Swaps in a minibinder against a DUF5611 domain-containing protein

An arginine on one of the target's helices met the starting binder in two ways: it made a hydrogen bond to the binder's backbone, and it sat close to a binder arginine of like charge. The target was a DUF5611 domain-containing protein from the Parcubacteria group, and the binder was a 64-residue minibinder. Nothing was measured in a lab; every structure and outcome was computed.

Target sequence: MQNDIREARPSTLGVAHMREEHRNAFASVVAEVGGFTFDQDSSTARLELGATEVVASAHSDDKHEFFKVTTRTKSEIRGVTADSEDILHPDRFRRVLEERKRRALATATGGT

Starting binder: MEPYKRVFTLRFNGITLVFTIENDDEYRAAVKKLDEIYAEYARKDPELAEEFEELLRLFLLLLP

Here is the predicted structure of the unmutated complex.
């Protein structure tokens, strides 16, 4: 007896779906590099060190699965900031993420 | 393999500069443009040139 039928959630039918394997590869690399706070729901990982923030995220569009690494820096001078956004094929992700973490650590310690 | 590209967003004095870089030639062009902007500020507004120097320092921190 199924007399109270509700419409399925239609919003998921028109949205690009990110494969579980891609999400798992993201999480694995992030965990191996270490030091990031991971949000599984958004497939986003964040590391803050002083004035520098490194954010990694997993993405998918109609043609590609890719990763993004964003590094944000700011100055004590108000309104002076610089950001870099690396858009990466999965094969480059670990190396770039390791490099951005290494550079953020060096910057936070004054490079000395 | 899939491409990569690097987008730099530089902000100072209410102005935003965006450089999308897919190769070394585009990187060199961005650096040259930044040098030209700095030279112009150095002539017309030394206080802005000092802020721009800080922006360039941040940009260099983002380079691989």
């Amino acid at each position: 007896m199924q007399n109270d039928i509700r419409e399925a959630r239609p919003s998921t039918l028109g949205v690009a779906h990110m494969r579980e394997e891609h999400r798992n590869a993201f999480a694995s690399v992030v965990a191996e590099v270490g030091g990031f706070t991971f949000d599984q729901d958004s497939s986003t990982a964040r590391l803050e060190l002083g004035a520098t923030e490194v954010v990694a995220s997993a993405h998918s569009d109609d043609k590609h699965e890719f990763f993004k690494v964003t590094t944000r820096t700011k100055s004590e001078i108000r309104g002076v900031t610089a950001d870099s956004e690396d858009i990466l094929h999965p094969d480059r992700f670990r190396r770039v993420l390791e490099e951005r973490k290494r550079r953020a650590l060096a910057t936070a310690t004054g490079g000395t | 393999m899939e491409p990569y590209k690097r987008v730099f967003t530089l902000r100072f004095n209410g102005i935003t500069l965006v450089f999308t870089i897919e190769n070394d030639d585009e990187y060199r062009a961005a650096v040259k443009k930044l040098d030209e902007i700095y030279a112009e500020y150095a002539r017309k507004d030394p206080e802005l040139a000092e802020e721009f120097e800080e922006l360039l320092r941040l940009f260099l921190l983002l380079l691989p």

That target arginine was R100. The binder's first strand paired with a target strand, with binder K5, V7, T9 and R11 making backbone hydrogen bonds to target I87, E85, D83 and T81. The binder's second helix laid L58 and L62 on the target's sheet and ended by target R103. Each round was compared with the best design so far, called the reference.

Round 1 swapped E to Q at position 54, in the second helix. When this was modeled, the complex was destabilized. E54 had hydrogen-bonded to target S75 and rested against S75, I77 and V80, whereas Q54 kept only I77. The neutral amide seemed a poor stand-in for the carboxylate beside the serine hydroxyl.

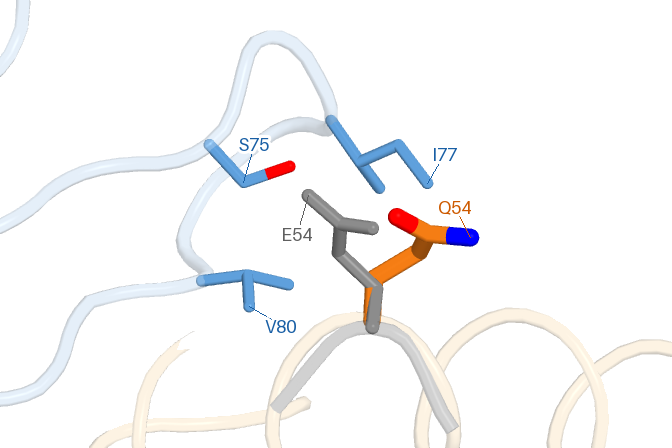
E to Q at position 54, with the old side chain gray, the new one orange, and target S75, I77 and V80 blue. Dashes in these pictures mark polar contacts in a single prediction; the discussion ignores those that don't recur across predictions.

Round 2 swapped R to L at position 6, L to T at 58 and L to F at 61. The computed verdict was detrimental. L6 lacked the arginine's salt bridge to target D86. The small, polar T58 traded broad sheet contact for a hydrogen bond to target T107, and F61 leaned on target R103 in place of a backbone hydrogen bond. The binder also shifted, and no single swap could be blamed.

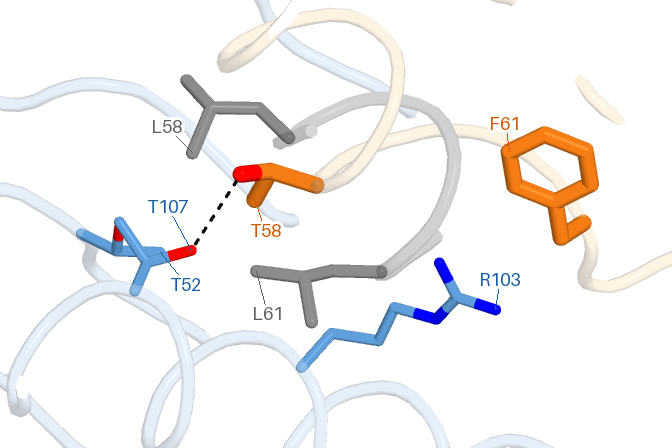
L to T at 58 and L to F at 61 near target T52, R103 and T107, with the old binder overlaid on the new pose.

Round 3 swapped Y to F at position 4, R to K at 6 and R to Y at 11, all in the first strand. All told, the variant was predicted to bind more weakly. F4 kept target L88 and added R92, while K6 preserved the salt bridge to target D86. Y11 stayed paired with target T81 but had no charge to offer D83, a possible source of the decline.

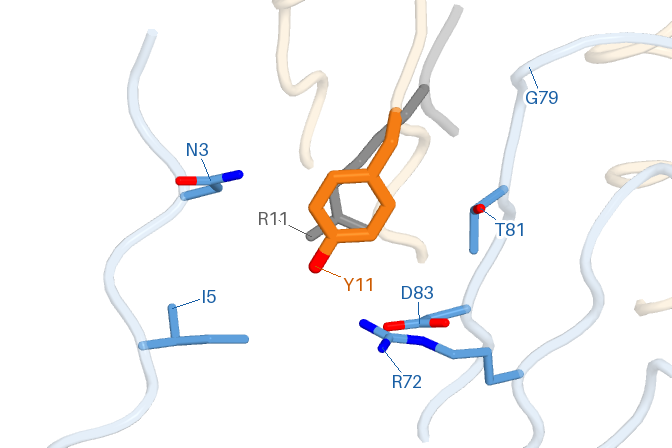
R to Y at 11, with target R72, T81 and D83.

Round 4 swapped L to I at position 58 and L to F at 63. Following these swaps, the target was expected to be bound far worse than by the reference. The binder could not be placed reliably, so new contacts were unknown. L58 had covered target T73, K74 and V80 through A82, a patch that a beta-branched isoleucine might fit poorly, though F63 could also have been responsible.

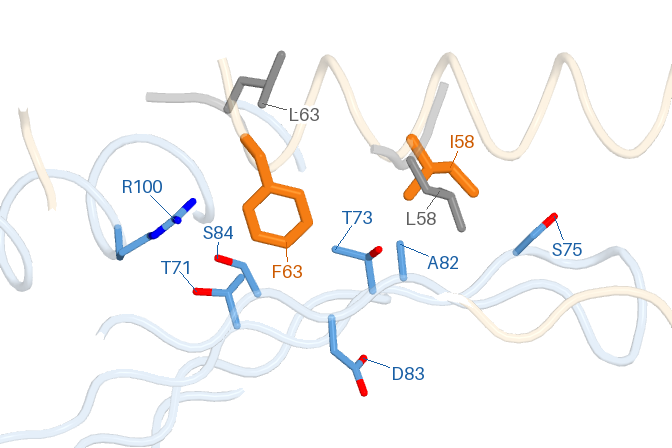
L to I at 58 and L to F at 63, overlaid on the earlier pose near target T73, A82 and R100.

Round 5 swapped Y to Q at position 4, V to Y at 7 and L to Q at 58. Once modeled, the complex was greatly destabilized, with no dependable arrangement. Polar glutamines had replaced the ring against target L88 and the leucine on the sheet, so lost hydrophobic contact was a plausible cause.

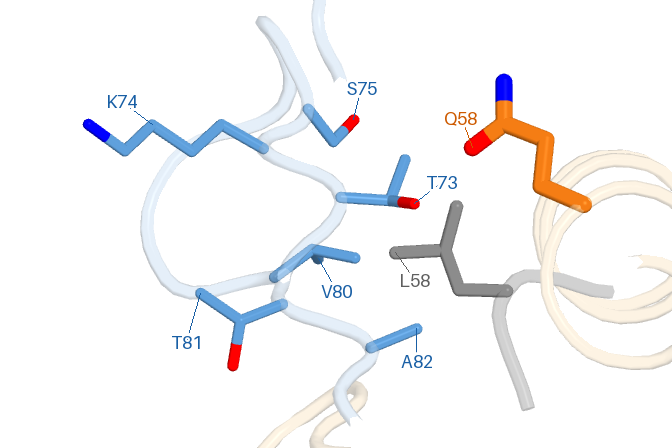
L to Q at 58, with target T73, K74, V80 and A82.

Round 6 swapped P to N at position 64, the binder's C terminus. The predicted verdict was inconsequential. P64 had only grazed target E99 and R103. N64 made a backbone hydrogen bond to R103, but those from binder L61 and L62 to target R103 and R100 disappeared, which suggested an even trade.

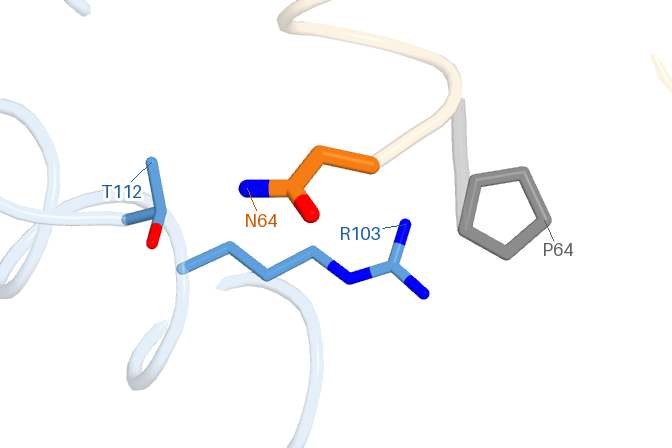
P to N at 64 near target R103 and T112, with the old binder overlaid on the new pose.

Round 7 swapped F to V at position 8, in the first strand. Overall, predicted binding was much weaker. The ring had lain against target S84, while valine scarcely reached D83 or S84, and binder L58 lost target K74. Valine generally suits strands, so the trouble was probably the missing ring.

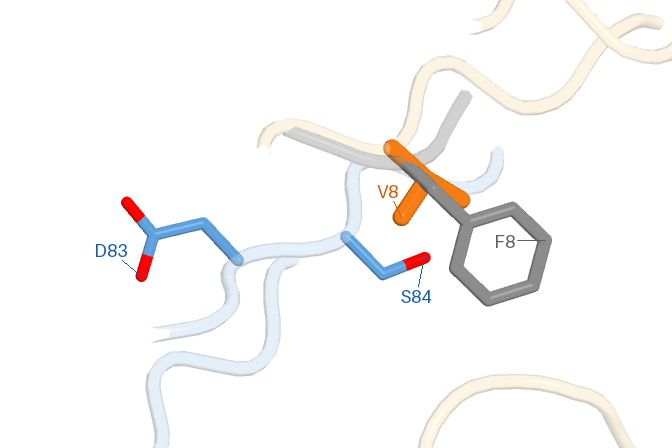
F to V at 8, with target D83 and S84.

Round 8 swapped R to M at position 11, F to W at 12 and E to Q at 54. Afterward, binding was expected to be far worse than the reference's. No trustworthy placement emerged. Methionine could not keep the salt bridge to target D83, tryptophan enlarged a residue skimming target G79 and V80, and Q54 had already hurt alone. Their shares could not be separated.

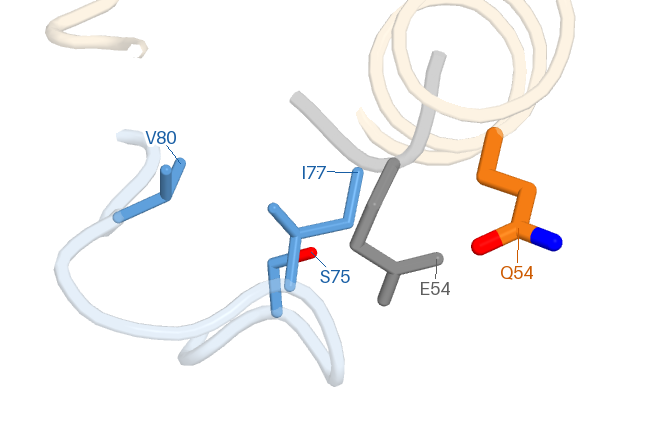
E to Q at 54, with target S75, I77 and V80.

Round 9 swapped E to K at position 54. When the charge reversal was modeled, the complex was strongly destabilized. K54 held no lasting contact with target S75 or its neighbors. The binder moved, its D45 formed a salt bridge with target R78, and its L58 left target K74 and V80. The new ion pair apparently did not repay the lost packing.

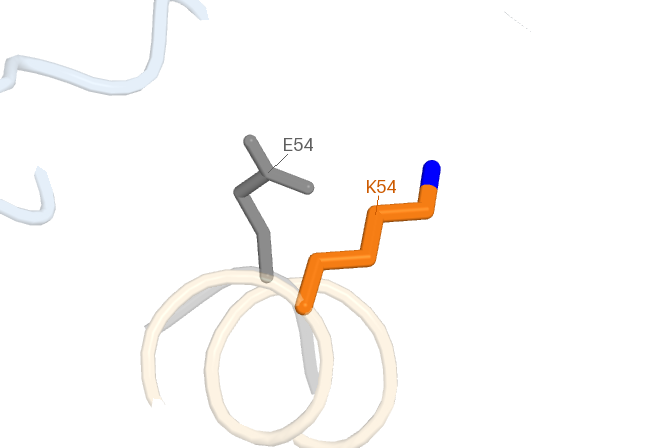
E to K at 54, with the old binder overlaid on the new pose.

Round 10 swapped L to D at position 60, late in the second helix. The computed effect was negligible. L60 had brushed target R103, and D60 made a backbone hydrogen bond to it, while binder L62 lost its bond to target R100. The added acid formed no salt bridge, perhaps explaining the lack of gain.

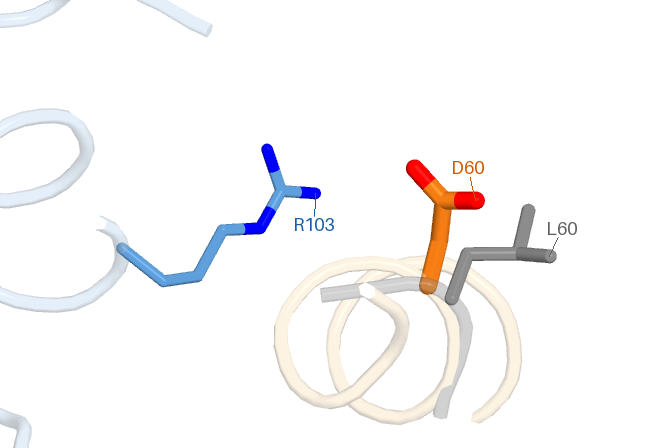
L to D at 60, with target R103.

Round 11 swapped E to V at position 2 and V to A at 7. Altogether, the variant was predicted to bind much more weakly. V2, in the opening loop, lost the glutamate's contact with target H89, while A7 stayed paired with target E85. Backbone bonds from binder L61 and L62 gave way to one from P64 to target R103. These modest changes did not explain so large a drop.

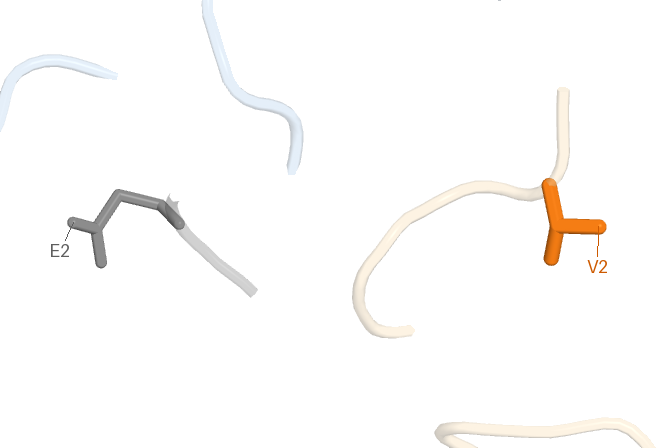
E to V at 2, with the old binder overlaid on the new pose.

Round 12 swapped F to Y at position 8 and K to T at 44. With both in place, the target was expected to be bound better than by the reference. Y8 lay against target S84 as phenylalanine had, and position 44, in the first helix, had no stable target contact before or after. The contacts left the gain unexplained. Both swaps were carried forward, the first to be kept.

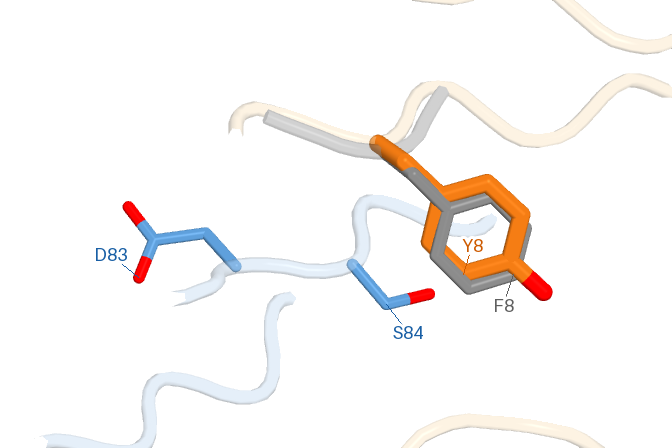
F to Y at 8, with target D83 and S84.

Round 13 swapped E to D at position 2, E to A at 54 and L to A at 63. In the model, the complex was stabilized. E2 had only skimmed target H64 and H89, whereas D2 settled against target R95 in a salt bridge. A54 gave up the hydrogen bond to target S75, showing it was dispensable in this setting, and A63 kept the backbone bond to target R103. The new charge pair was a likely contributor, though never isolated. All three swaps entered the reference.

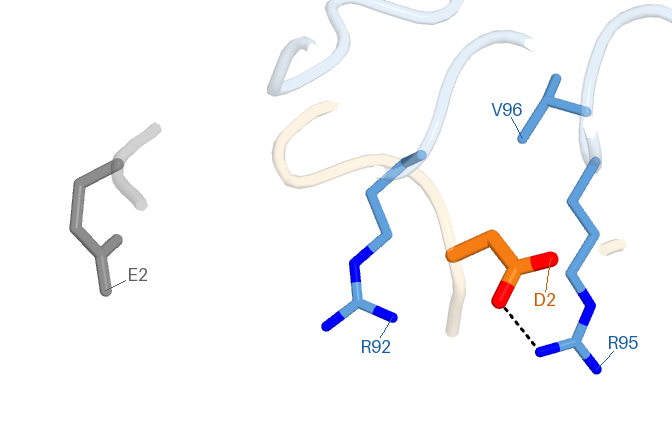
E to D at 2 near target R92, R95 and V96, with the old binder overlaid on the new pose.

Round 14 swapped R to A at position 6 and L to K at 62. The predicted verdict was severely detrimental. A6 removed the like charge near target R100, but also the salt bridge to D86. L62 had covered target T71 and A82 through S84, while K62 found no steady partner, and the binder shifted. The cost of burying a charge may have kept lysine off that patch.

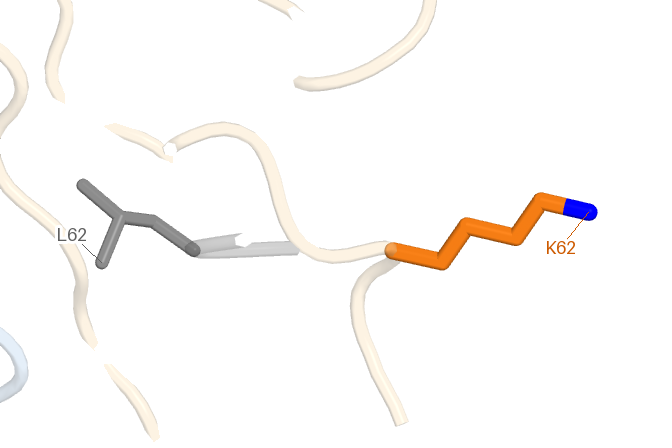
L to K at 62, with the old binder overlaid on the new pose.

Round 15 swapped R to N at position 11. On balance, predicted binding was about the same, and the reference stood. N11 kept the backbone pairing with target T81 and added a hydrogen bond to it, while binder R6 lost target S84. R11 had no salt bridge to target D83 in this reference, so there was probably little to lose.

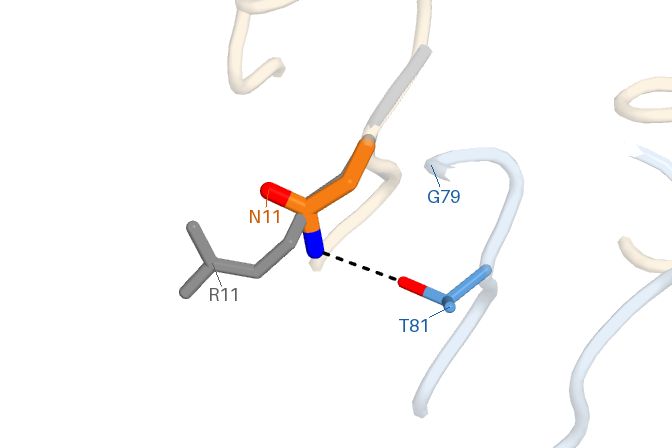
R to N at 11, with target G79 and T81.

Round 16 swapped L to F at position 10, R to L at 11 and L to Y at 58. Following these swaps, expected binding fell far below the reference's. The binder's placement was too uncertain to read. L10 and L58 had both touched target A82, so two aromatic rings may have crowded that spot.

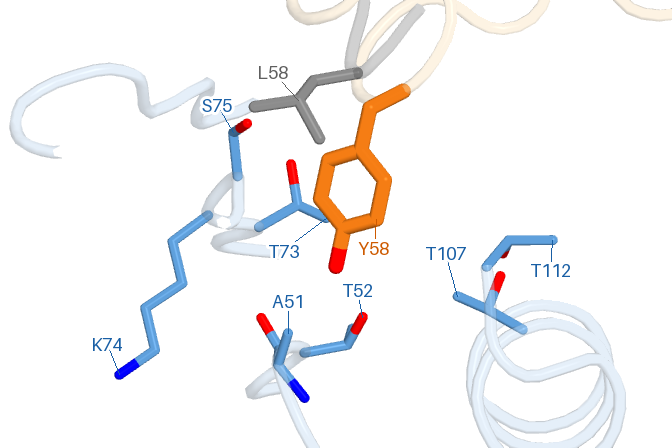
L to Y at 58, overlaid on the earlier pose near target T73, K74, S75 and T107.

Round 17 swapped Y to L at position 4, A to L at 54 and L to F at 62. When these were modeled, the complex was greatly destabilized. L4 kept its backbone bond to target I87, but its packing moved from I87 and L88 to H89. L54 reached target V80, and F62 gained target R100 while losing A82 and D83. Binder E51 and L58 lost target I77 and K74, respectively, hinting that the bulkier helix face sat less well.

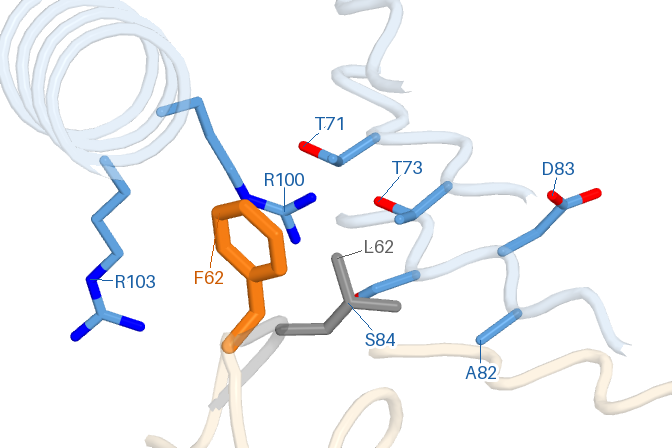
L to F at 62, with target T71, A82, S84 and R100.

Round 18 swapped P to N at position 64, now on the updated reference. The computed verdict was beneficial, and the swap was kept. N64 made a backbone hydrogen bond to target R103, as P64 had here, while binder A63 lost its own and R6 left target S84. The contacts did not account for the gain. Since the same swap was neutral in round 6, its value seemed to depend on the intervening changes.

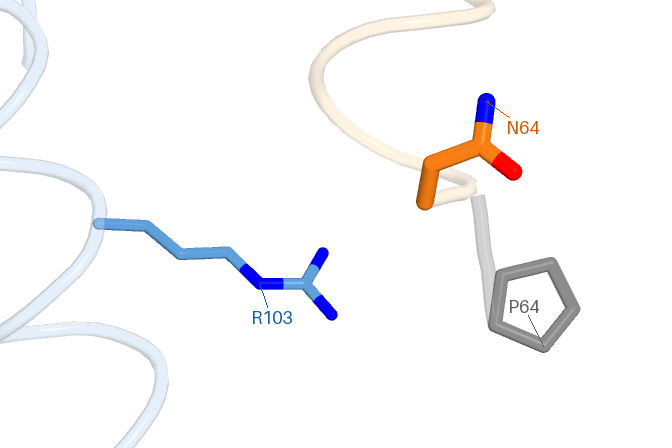
P to N at 64 near target R103, with the old binder overlaid on the new pose.

Round 19 swapped Y to L at position 8 and L to Y at 62. All told, the variant was predicted to bind far more weakly. L8 still touched target S84, and Y62 kept most of the leucine's contacts and hydrogen-bonded to target T73. Farther away, binder D2 lost target V96, and binder P3 lost target D86 and L88. Moving bulk from strand to helix may have loosened the binder's N terminus, but neither swap was tested alone.

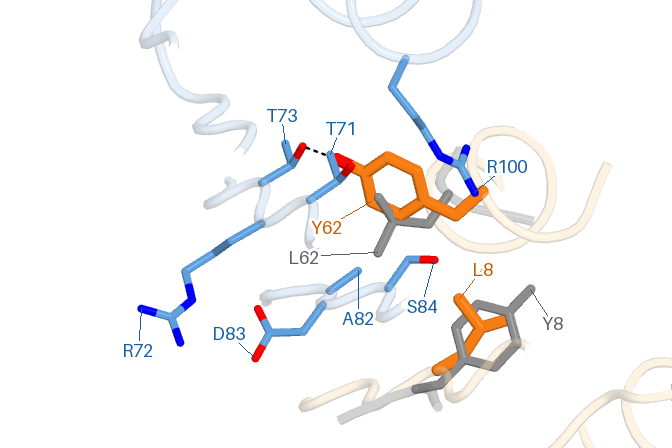
L to Y at 62 and Y to L at 8, with target T71, T73, S84 and R100.

The best design was that of round 18. It carried E to D at position 2, F to Y at 8, K to T at 44, E to A at 54, L to A at 63 and P to N at 64. It was predicted to be far better than the start, with a confidently modeled interface.

Final binder: MDPYKRVYTLRFNGITLVFTIENDDEYRAAVKKLDEIYAEYARTDPELAEEFEALLRLFLLLAN

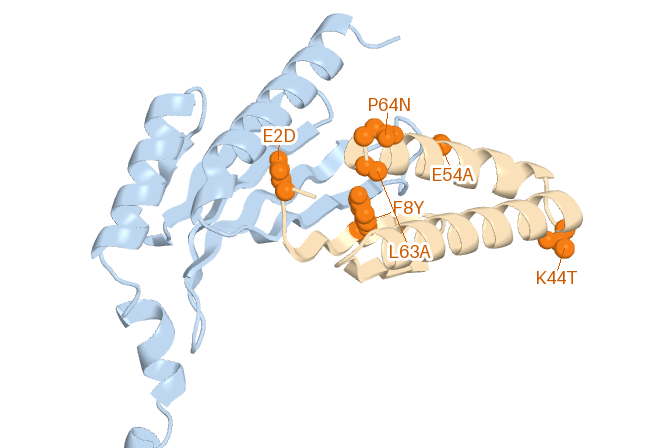
The whole final complex, with the target pale blue, the binder pale orange, and side chains that differ from the start as orange spheres.

The predictions favored a binder whose strand, from position 4 to 11, paired through its backbone with target T81 to I87. Along it, they favored an aromatic ring at position 8 against target S84. The best design also kept Y4 on target L88 and R6 paired with target D86, despite nearby R100, while position 11 accepted arginine or asparagine. On the helix, the favored arrangement had leucines at 58 and 62 spread over the target's sheet. Every variant that replaced either fared worse, although each carried other swaps too.

At the edges, the predictions favored aspartate at binder position 2 facing target R95, gained together with alanines at 54 and 63, and in that setting asparagine at 64 beside target R103. They argued against valine at 8 and glutamine or lysine at 54, and, less directly, against polar, beta-branched or aromatic residues at 58 and charged or aromatic ones at 62.